The binder, a nanobody, covers a patch of an archaeal HIT domain-containing protein formed by the start of the chain, neighbouring loops and a few helical residues. This surface mixes small hydrophobic side chains with charged and polar groups. All structures and binding effects here are computed, not measured.

Target: MSDDCVFCKIVKGEIPAEVFLANDEFIVILDANPKVEGHMLVIPKEHYDNFMDLPSGMYEKFLSTAKDAIEKLGVKDFNLIVNNGKDAGQVVGHLHLHILPRKDGDGFEIGA

Starting nanobody: EVQLVESGGGLVQAGGSLRLSCVASGITVSTSYLAWYRQPPGNERDWVATIILRATYYADSVKGRFTVSRDNAKNTLYLQMNSLEPEDTATYYCWDNYDKIWGQGTLVTVSS

The predicted pose of the binder on its target:
């Protein structure tokens, strides 16, 4: 069963998702469990378990894809978060970067 | 130790309903990535439904007929199966995606 990952199913088109943008290596989708308005995920199309598994040549494209999404959103204030590992709050075991647009009074606090 | 125990399977007539339970220990159901899979006799294990926090996803073959839900107080995942068809006959498994743990399964037989 190679289809046990929700993000892999989304990339394959087996589960519908609202795709905000995409390139050859990554997609950007709206988070189904948004923490803030406009919460997006940058997801590699290939399955990598976590941040440490990404091929060394792809880190620049990972972050530049996030930048492209932020420019398209038109937001100035944001967090970029990777939760790496179960103890850091990674729920889906497929690498993803959270884009969290921020507004005064939005009620979201980064952990601590 | 993570443990998943399914129950609620049995023999049911086509058109009937059945609710499966998956009692979890060693994880917190409300913050987990959990899924139901099924294995029809003589076939591969097929994805049925997934719940990640508040987001739910369904295979096309069960969409509209099956509903996944949680009872956080009982640390239990449910699968409500309505309008059952003979092709729904399978052993149903609960799956903890992050820890890669299967339950033992519960058999559902749908007779025509």

Numbering runs sequentially along each chain, without an antibody scheme. Each step mutates the baseline, the best nanobody so far, and is compared with it.

## Step 1: Ile52Val + Leu53Arg

Problem: In CDR2, Ile52 rests against target Val6 and Val92, and its backbone hydrogen-bonds to target Asn33, which Leu53 also touches. What verdict describes the predicted effect of Ile52Val + Leu53Arg?

Solution: Decline, and a steep one. No reliable binding mode emerges. Either the shorter side chain or the new charge could be responsible.

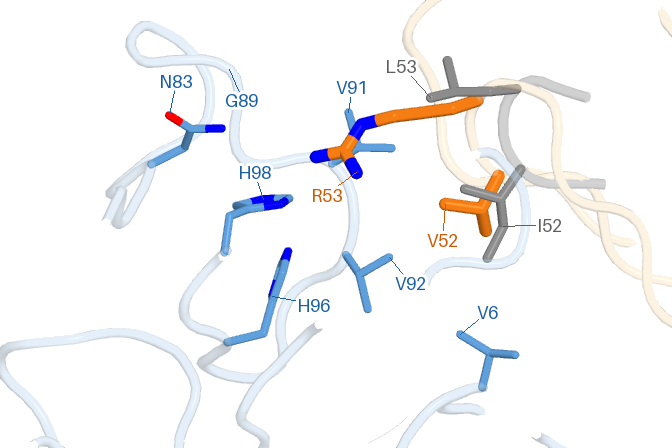
Ile52Val + Leu53Arg near target Val6, Val91 and Val92, with old side chains gray, new ones orange and target residues blue. Each close-up shows one of several predicted models, with close polar atoms joined by dashes; a bond that most other predictions lack is treated as absent in the text.

## Step 2: Tyr33Ser + Tyr98Phe

Problem: Tyr33 in CDR1 hydrogen-bonds to the backbone of target Asp4 and Val6 and contacts Val6, Val91 and Val92. Tyr98 in CDR3 hydrogen-bonds to the backbone of target Lys86 and lies against Lys86, Gln90 and Gly93. Does Tyr33Ser + Tyr98Phe damage the interface?

Solution: Yes, predicted binding suffers badly, and the complex becomes uncertain. Serine gives up a ring and phenylalanine a hydroxyl; either loss may matter.

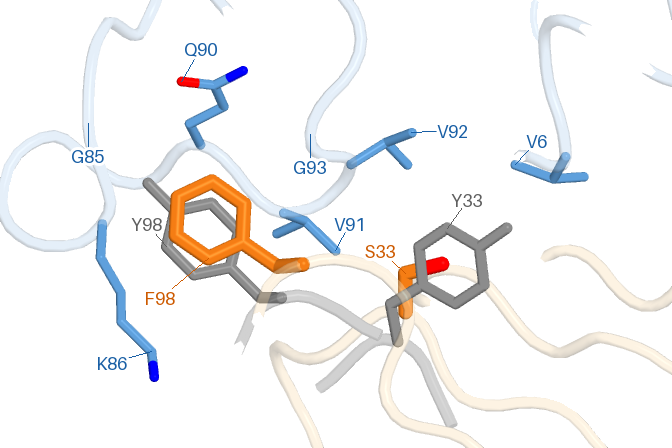
Tyr33Ser + Tyr98Phe near target Val6, Lys86, Gln90 and Val92.

## Step 3: Ile52Val

Problem: Ile52 lies against target Val6 and Val92. After Ile52Val alone, does the nanobody bind more or less avidly?

Solution: Much less avidly, the prediction suggests, with no dependable placement. Valine is just one carbon smaller, so the fit against these valines is probably tight. This mutation is enough to account for step 1.

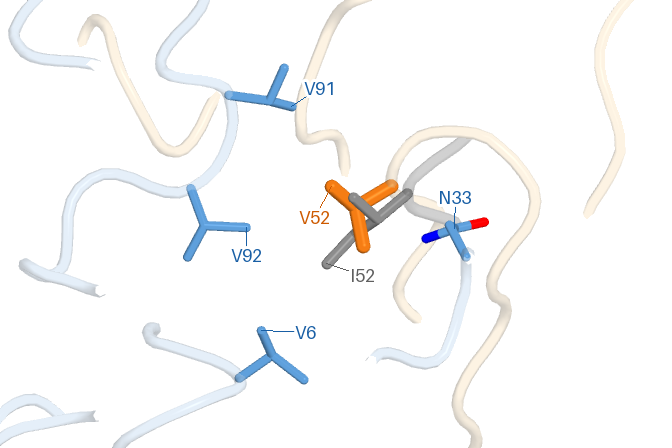
Ile52Val beside target Val6, Asn33, Val91 and Val92.

## Step 4: Tyr33Glu + Ala55Val

Problem: Tyr33 spans target Asp4, Val6, Val91 and Val92, while the backbone of Ala55 in CDR2 hydrogen-bonds to target Asn33. What is the expected outcome of Tyr33Glu + Ala55Val?

Solution: Likely improved, and the pair becomes the baseline. Glu33 keeps the contact and backbone hydrogen bond with target Val6, and Val55 touches target Ala32 and Asn33. Elsewhere, binder Tyr37 gains a hydrogen bond to target Lys9, and binder Asn97 meets target Cys5. A carboxylate suits a backbone NH, and valine adds hydrophobic surface, but this step cannot divide the credit.

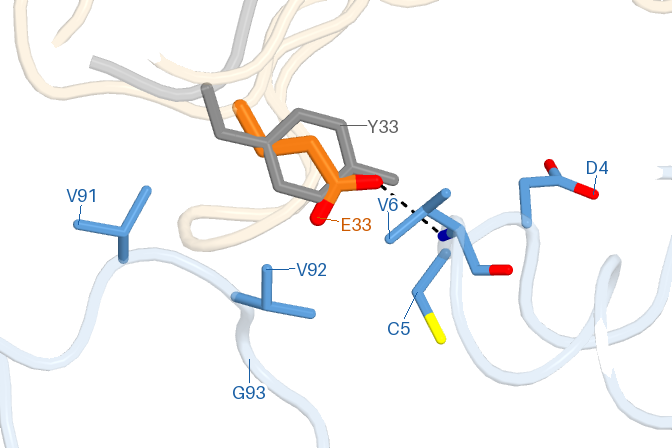
Tyr33Glu beside target Asp4, Cys5 and Val6.

## Step 5: Thr31Ile + Tyr57Glu

Problem: Thr31 in CDR1 only grazes target Val91, while Tyr57 in CDR2 covers target Val6 and Ile15. What is predicted for Thr31Ile + Tyr57Glu?

Solution: Decline, by a wide margin, leaving no credible complex. Putting a charge against two hydrophobic side chains is the likelier cause, though Ile31 may contribute.

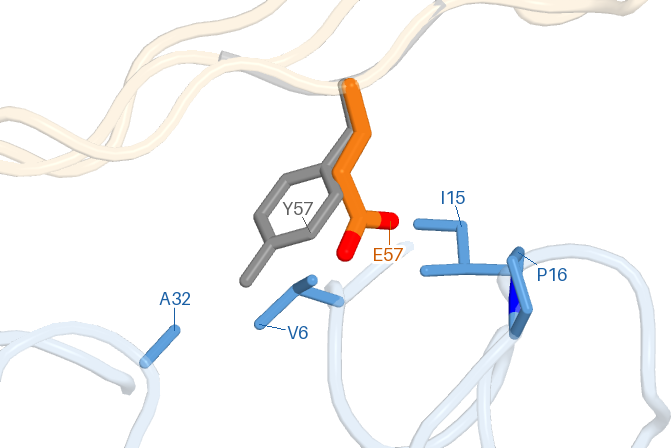
Tyr57Glu, laid onto the earlier pose, near target Val6 and Ile15.

## Step 6: Glu33Tyr + Asn97Asp

Problem: Glu33 touches target Val6 and hydrogen-bonds to its backbone, and Asn97 in CDR3 touches target Cys5. Would Glu33Tyr + Asn97Asp harm the interface?

Solution: Yes, severely, by prediction: the nanobody finds no convincing position. Asp97 might be repelled by the target's acidic N-terminal stretch, but the returning tyrosine could equally be at fault.

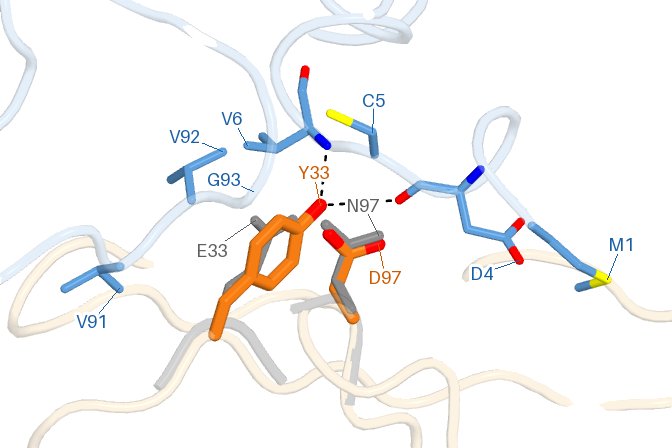
Glu33Tyr + Asn97Asp near target Asp4, Cys5 and Val6.

## Step 7: Trp95Asn

Problem: Trp95 in CDR3 has no lasting contact with the target. Is binding more or less avid after Trp95Asn?

Solution: More avid, according to the prediction, so Asn95 joins the baseline. It makes no consistent contact either, but binder Tyr98 now reaches target Val92. Removing the bulky ring may let CDR3 settle differently; the contacts offer no direct explanation.

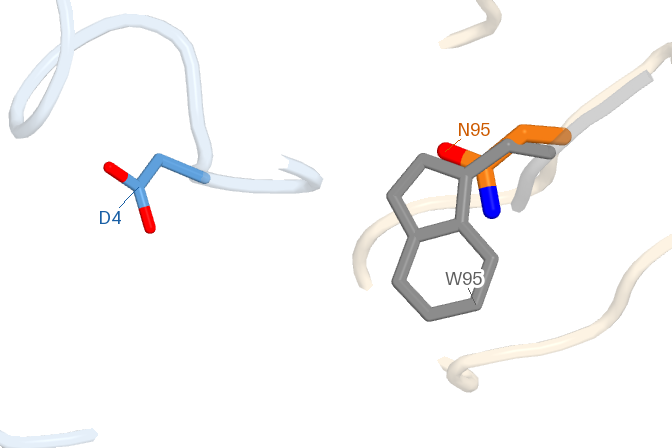
Trp95Asn with target Asp4.

## Step 8: Val55Tyr

Problem: In this baseline, Val55 sits against target Ala32. How should Val55Tyr compare?

Solution: Likely much impaired. Tyr55 touches target Asn33 instead. Binder Arg54 gains a hydrogen bond to that residue and Ile52 reaches target Val91, but three contacts disappear: binder Trp47 with target Glu14, Ile52 with Val6, and Leu53 with Asn33. The large ring seems to displace CDR2.

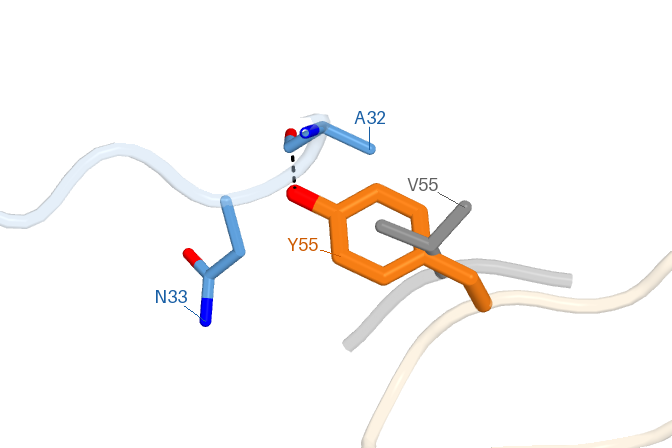
Val55Tyr beside target Ala32 and Asn33.

## Step 9: Asp99Val

Problem: Asp99 in CDR3 forms a salt bridge with target Lys86. Which word sums up the predicted effect of Asp99Val?

Solution: Decline, a large one, with no trustworthy pose. Valine cannot pair with lysine's positive charge, which suggests that the salt bridge anchors this end of the interface.

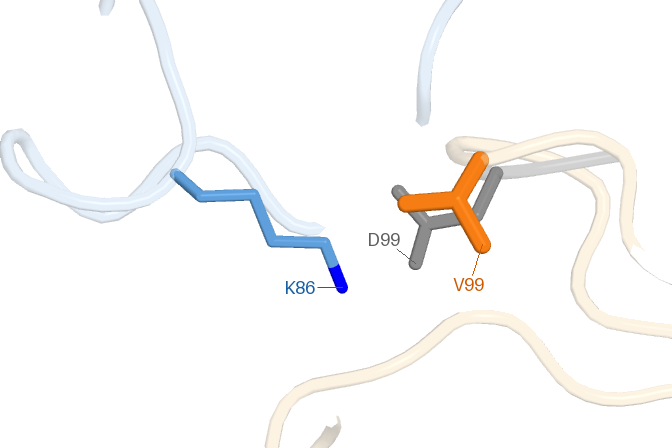
Asp99Val beside target Lys86.

## Step 10: Ile52Leu + Tyr98Glu

Problem: Ile52 contacts target Val6 and Val92. Tyr98 contacts target Lys86, Gln90, Val92 and Gly93 and keeps its hydrogen bond to the Lys86 backbone. Does Ile52Leu + Tyr98Glu hurt binding?

Solution: Yes, it is expected to suffer greatly, and the docking becomes unreliable. Leucine moves a branch point and glutamate removes a ring, but their effects cannot be separated here.

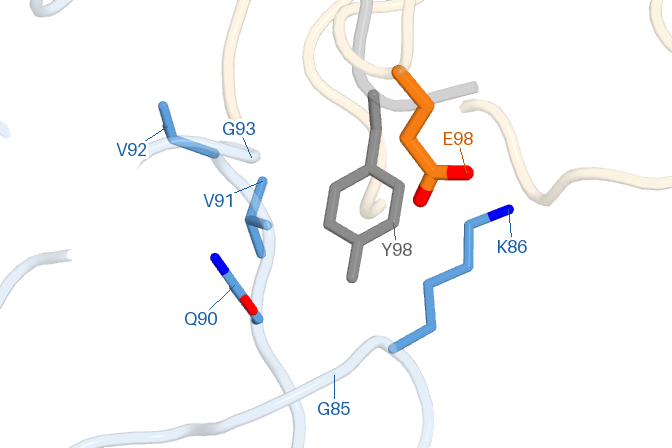
Tyr98Glu, overlaid on the earlier pose, near target Lys86, Gln90 and Val92.

## Step 11: Tyr98Glu

Problem: Tyr98 lies along the target's Lys86 to Gly93 stretch. Does Tyr98Glu alone make binding more or less avid?

Solution: Far less avid in the model, again without a settled complex. Even with a lysine nearby, a negative charge apparently cannot replace the ring's broad contact and its hydroxyl. Ile52Leu therefore remains unjudged.

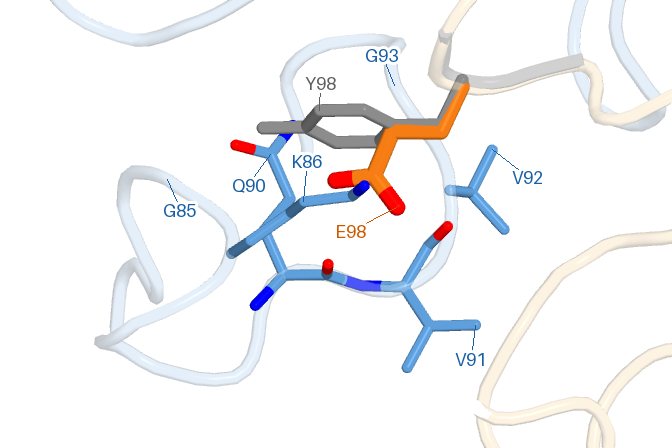
Tyr98Glu, placed on the earlier pose, near target Lys86, Val92 and Gly93.

## Step 12: Ile27Val

Problem: Ile27 in CDR1 just brushes target Lys86. What outcome is expected from Ile27Val?

Solution: Likely comparable to the baseline, which keeps Ile27. Valine makes the same glancing contact, so one carbon seems to matter little at the rim.

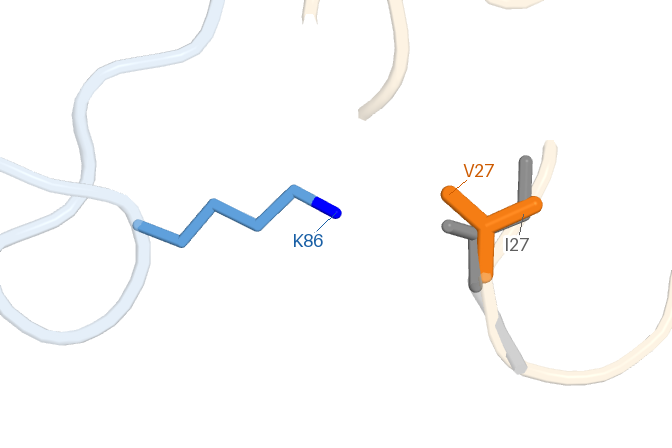
Ile27Val near target Lys86.

## Step 13: Glu33Asp + Arg54Lys

Problem: Glu33 touches target Cys5 and Val6 and hydrogen-bonds to the Val6 backbone. The backbone of Arg54 in CDR2 hydrogen-bonds to target Asn33. What verdict fits the prediction for Glu33Asp + Arg54Lys?

Solution: Decline, a sharp one, with no clear binding mode although both charges are preserved. Aspartate may be too short to reach the target backbone, but Lys54 cannot be ruled out.

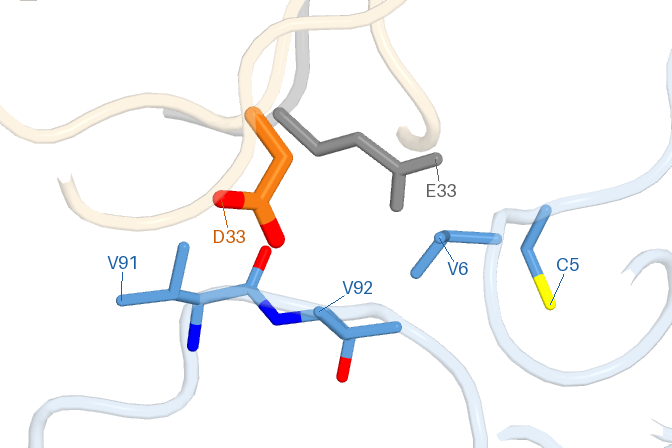
Glu33Asp, superimposed on the earlier pose, near target Cys5 and Val6.

## Step 14: Glu33Tyr + Val55Ala

Problem: Glu33 engages target Cys5 and Val6, and Val55 meets target Ala32. Does Glu33Tyr + Val55Ala damage the interface?

Solution: Yes, predicted binding drops heavily. Tyr33 and Ala55 recover their starting contacts, and hydrogen bonds form from binder Tyr37 to target Asp4 and from the Ile52 backbone to target Asn33. However, Tyr37 loses target Lys9, Trp47 loses Glu14, and Asn97 loses Cys5. The pair from step 4 apparently still matters with Asn95 present, perhaps by positioning these neighbours.

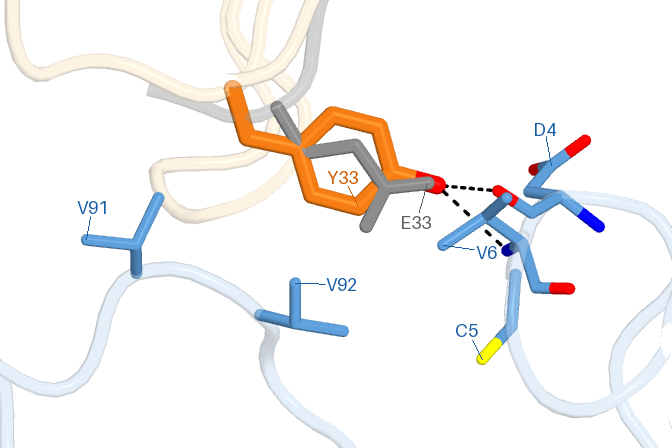
Glu33Tyr beside target Asp4, Val6, Val91 and Val92.

## Step 15: Leu53Phe + Tyr98Arg

Problem: Leu53 touches target Asn33, and Tyr98 covers target Lys86, Gln90, Val92 and Gly93. Is binding more or less avid after Leu53Phe + Tyr98Arg?

Solution: Much less avid, as computed, and the placement is doubtful. Arginine removes the ring and brings positive charge near Lys86, a plausible cause, though Phe53 is not tested alone.

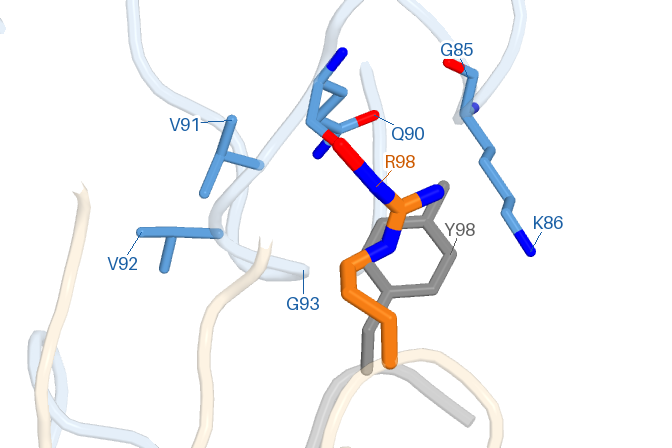
Tyr98Arg near target Lys86, Gln90 and Val92.

## Step 16: Tyr57Ile + Asp99His

Problem: Tyr57 rests on target Val6 and Ile15, and Asp99 pairs with target Lys86. How is Tyr57Ile + Asp99His expected to fare?

Solution: Likely far below the baseline. The nanobody adopts a different pose, with Ile57 against target Glu18, Phe20 and Leu30, and His99 skimming target Glu37. Losing both the ring and the salt bridge probably releases it from the original site.

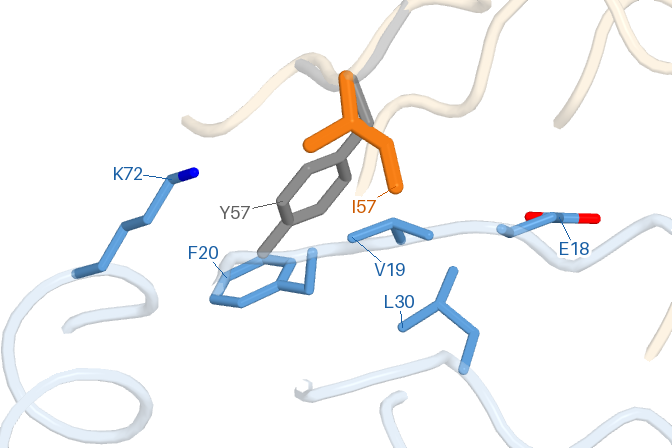
Tyr57Ile, with the old binder laid onto the new pose, near target Glu18, Phe20 and Leu30.

## Step 17: Glu33Tyr

Problem: Glu33 contacts target Cys5 and Val6. What is the predicted consequence of Glu33Tyr alone?

Solution: Decline, a major one, with no well-defined complex. This isolates the value of Glu33 in the baseline. Tyrosine holds a pose in designs with Ala55, so its bulk may be incompatible with the arrangement Val55 favors.

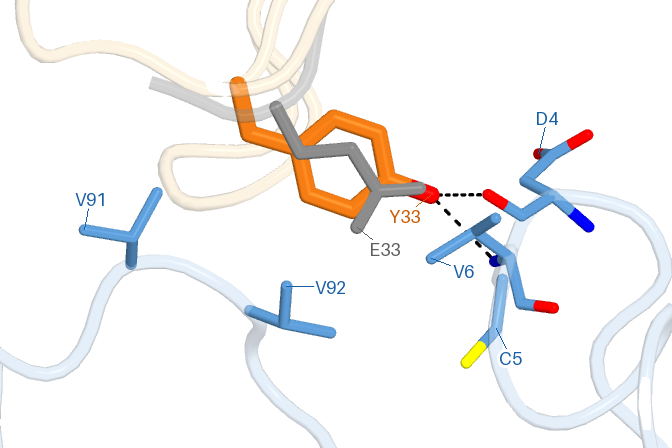
Glu33Tyr near target Cys5, Val6 and Val92.

## Step 18: Glu33Tyr + Ile52Val

Problem: Glu33 and Ile52 both touch target Val6, and also meet target Cys5 and Val92, respectively. Would Glu33Tyr + Ile52Val weaken the interface?

Solution: Yes, greatly, the prediction indicates, and no reliable pose appears. Each mutation has already scored poorly alone, and trimming position 52 evidently does not compensate for the larger ring.

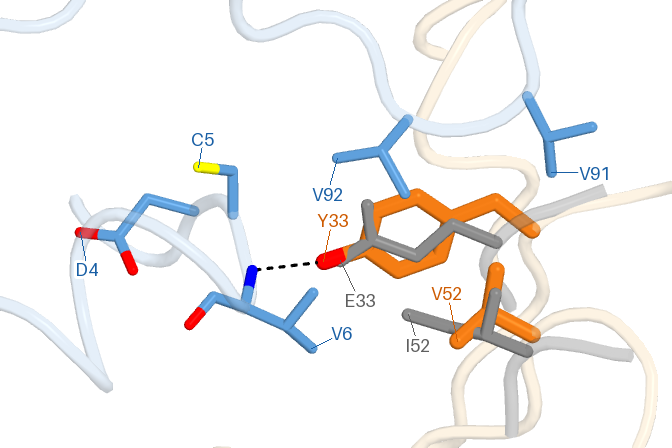
Glu33Tyr + Ile52Val around target Val6, Val91 and Val92.

## Step 19: Val55Asn

Problem: Val55 makes a hydrophobic contact with target Ala32. After Val55Asn, is binding more or less avid?

Solution: Less avid by prediction, though the drop is milder than with tyrosine. Asn55 hydrogen-bonds to target Asn33, but binder Leu53 loses its contact with that residue and Arg54 its backbone hydrogen bond. The new bond seems not to repay those losses.

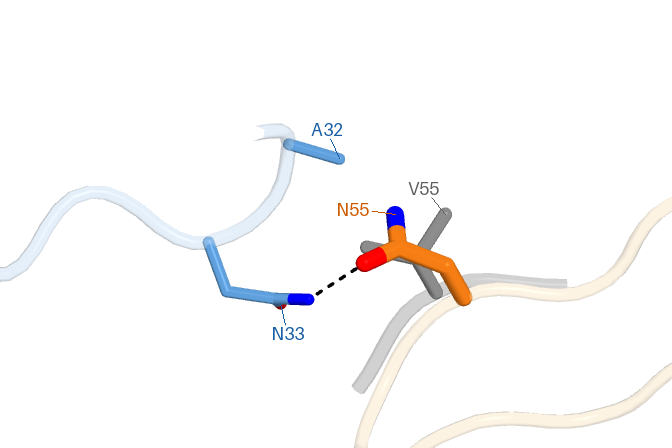
Val55Asn beside target Ala32 and Asn33.

## What the target favors

The best design comes from step 7 and carries Tyr33Glu + Ala55Val + Trp95Asn. It is predicted to bind far better than the starting nanobody, with moderate confidence in its interface.

Final nanobody: EVQLVESGGGLVQAGGSLRLSCVASGITVSTSELAWYRQPPGNERDWVATIILRVTYYADSVKGRFTVSRDNAKNTLYLQMNSLEPEDTATYYCNDNYDKIWGQGTLVTVSS

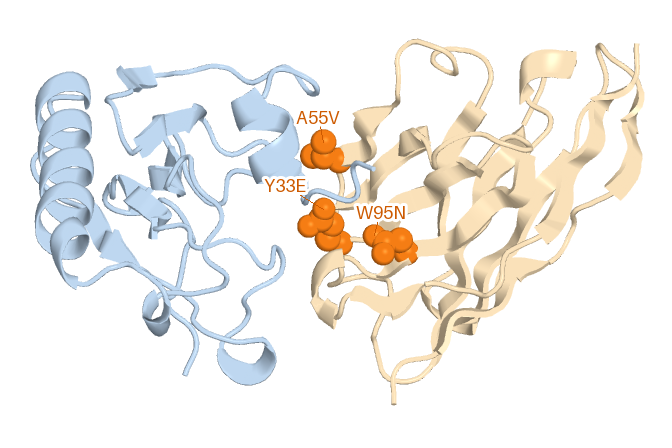
The final complex, with the target pale blue, the binder pale orange and the side chains that differ from the start as orange spheres.

Around target Val6, the predictions favor binder Glu33 reaching the backbone and Ile52 fitting against Val6 and Val92. Tyr57 covers target Val6 and Ile15, although it is only replaced in pairs. At position 55 they favor a compact hydrophobic side chain against target Ala32, leaving binder Leu53 and Arg54 in touch with target Asn33.

Around target Lys86, they favor tyrosine at binder position 98 and a negative charge at 99. Asparagine is preferred to tryptophan at 95, seemingly through an indirect effect, while position 27 tolerates valine. Framework residues Tyr37, Trp47 and Trp102, never varied, complete the interface at target Asp3, Lys9, Glu14 and Ile15.

The predictions argue against shortening Ile52, restoring Tyr33 alongside Val55, placing a bulky or polar residue at 55, exchanging the Tyr98 ring for a charge, and removing the Asp99 salt bridge.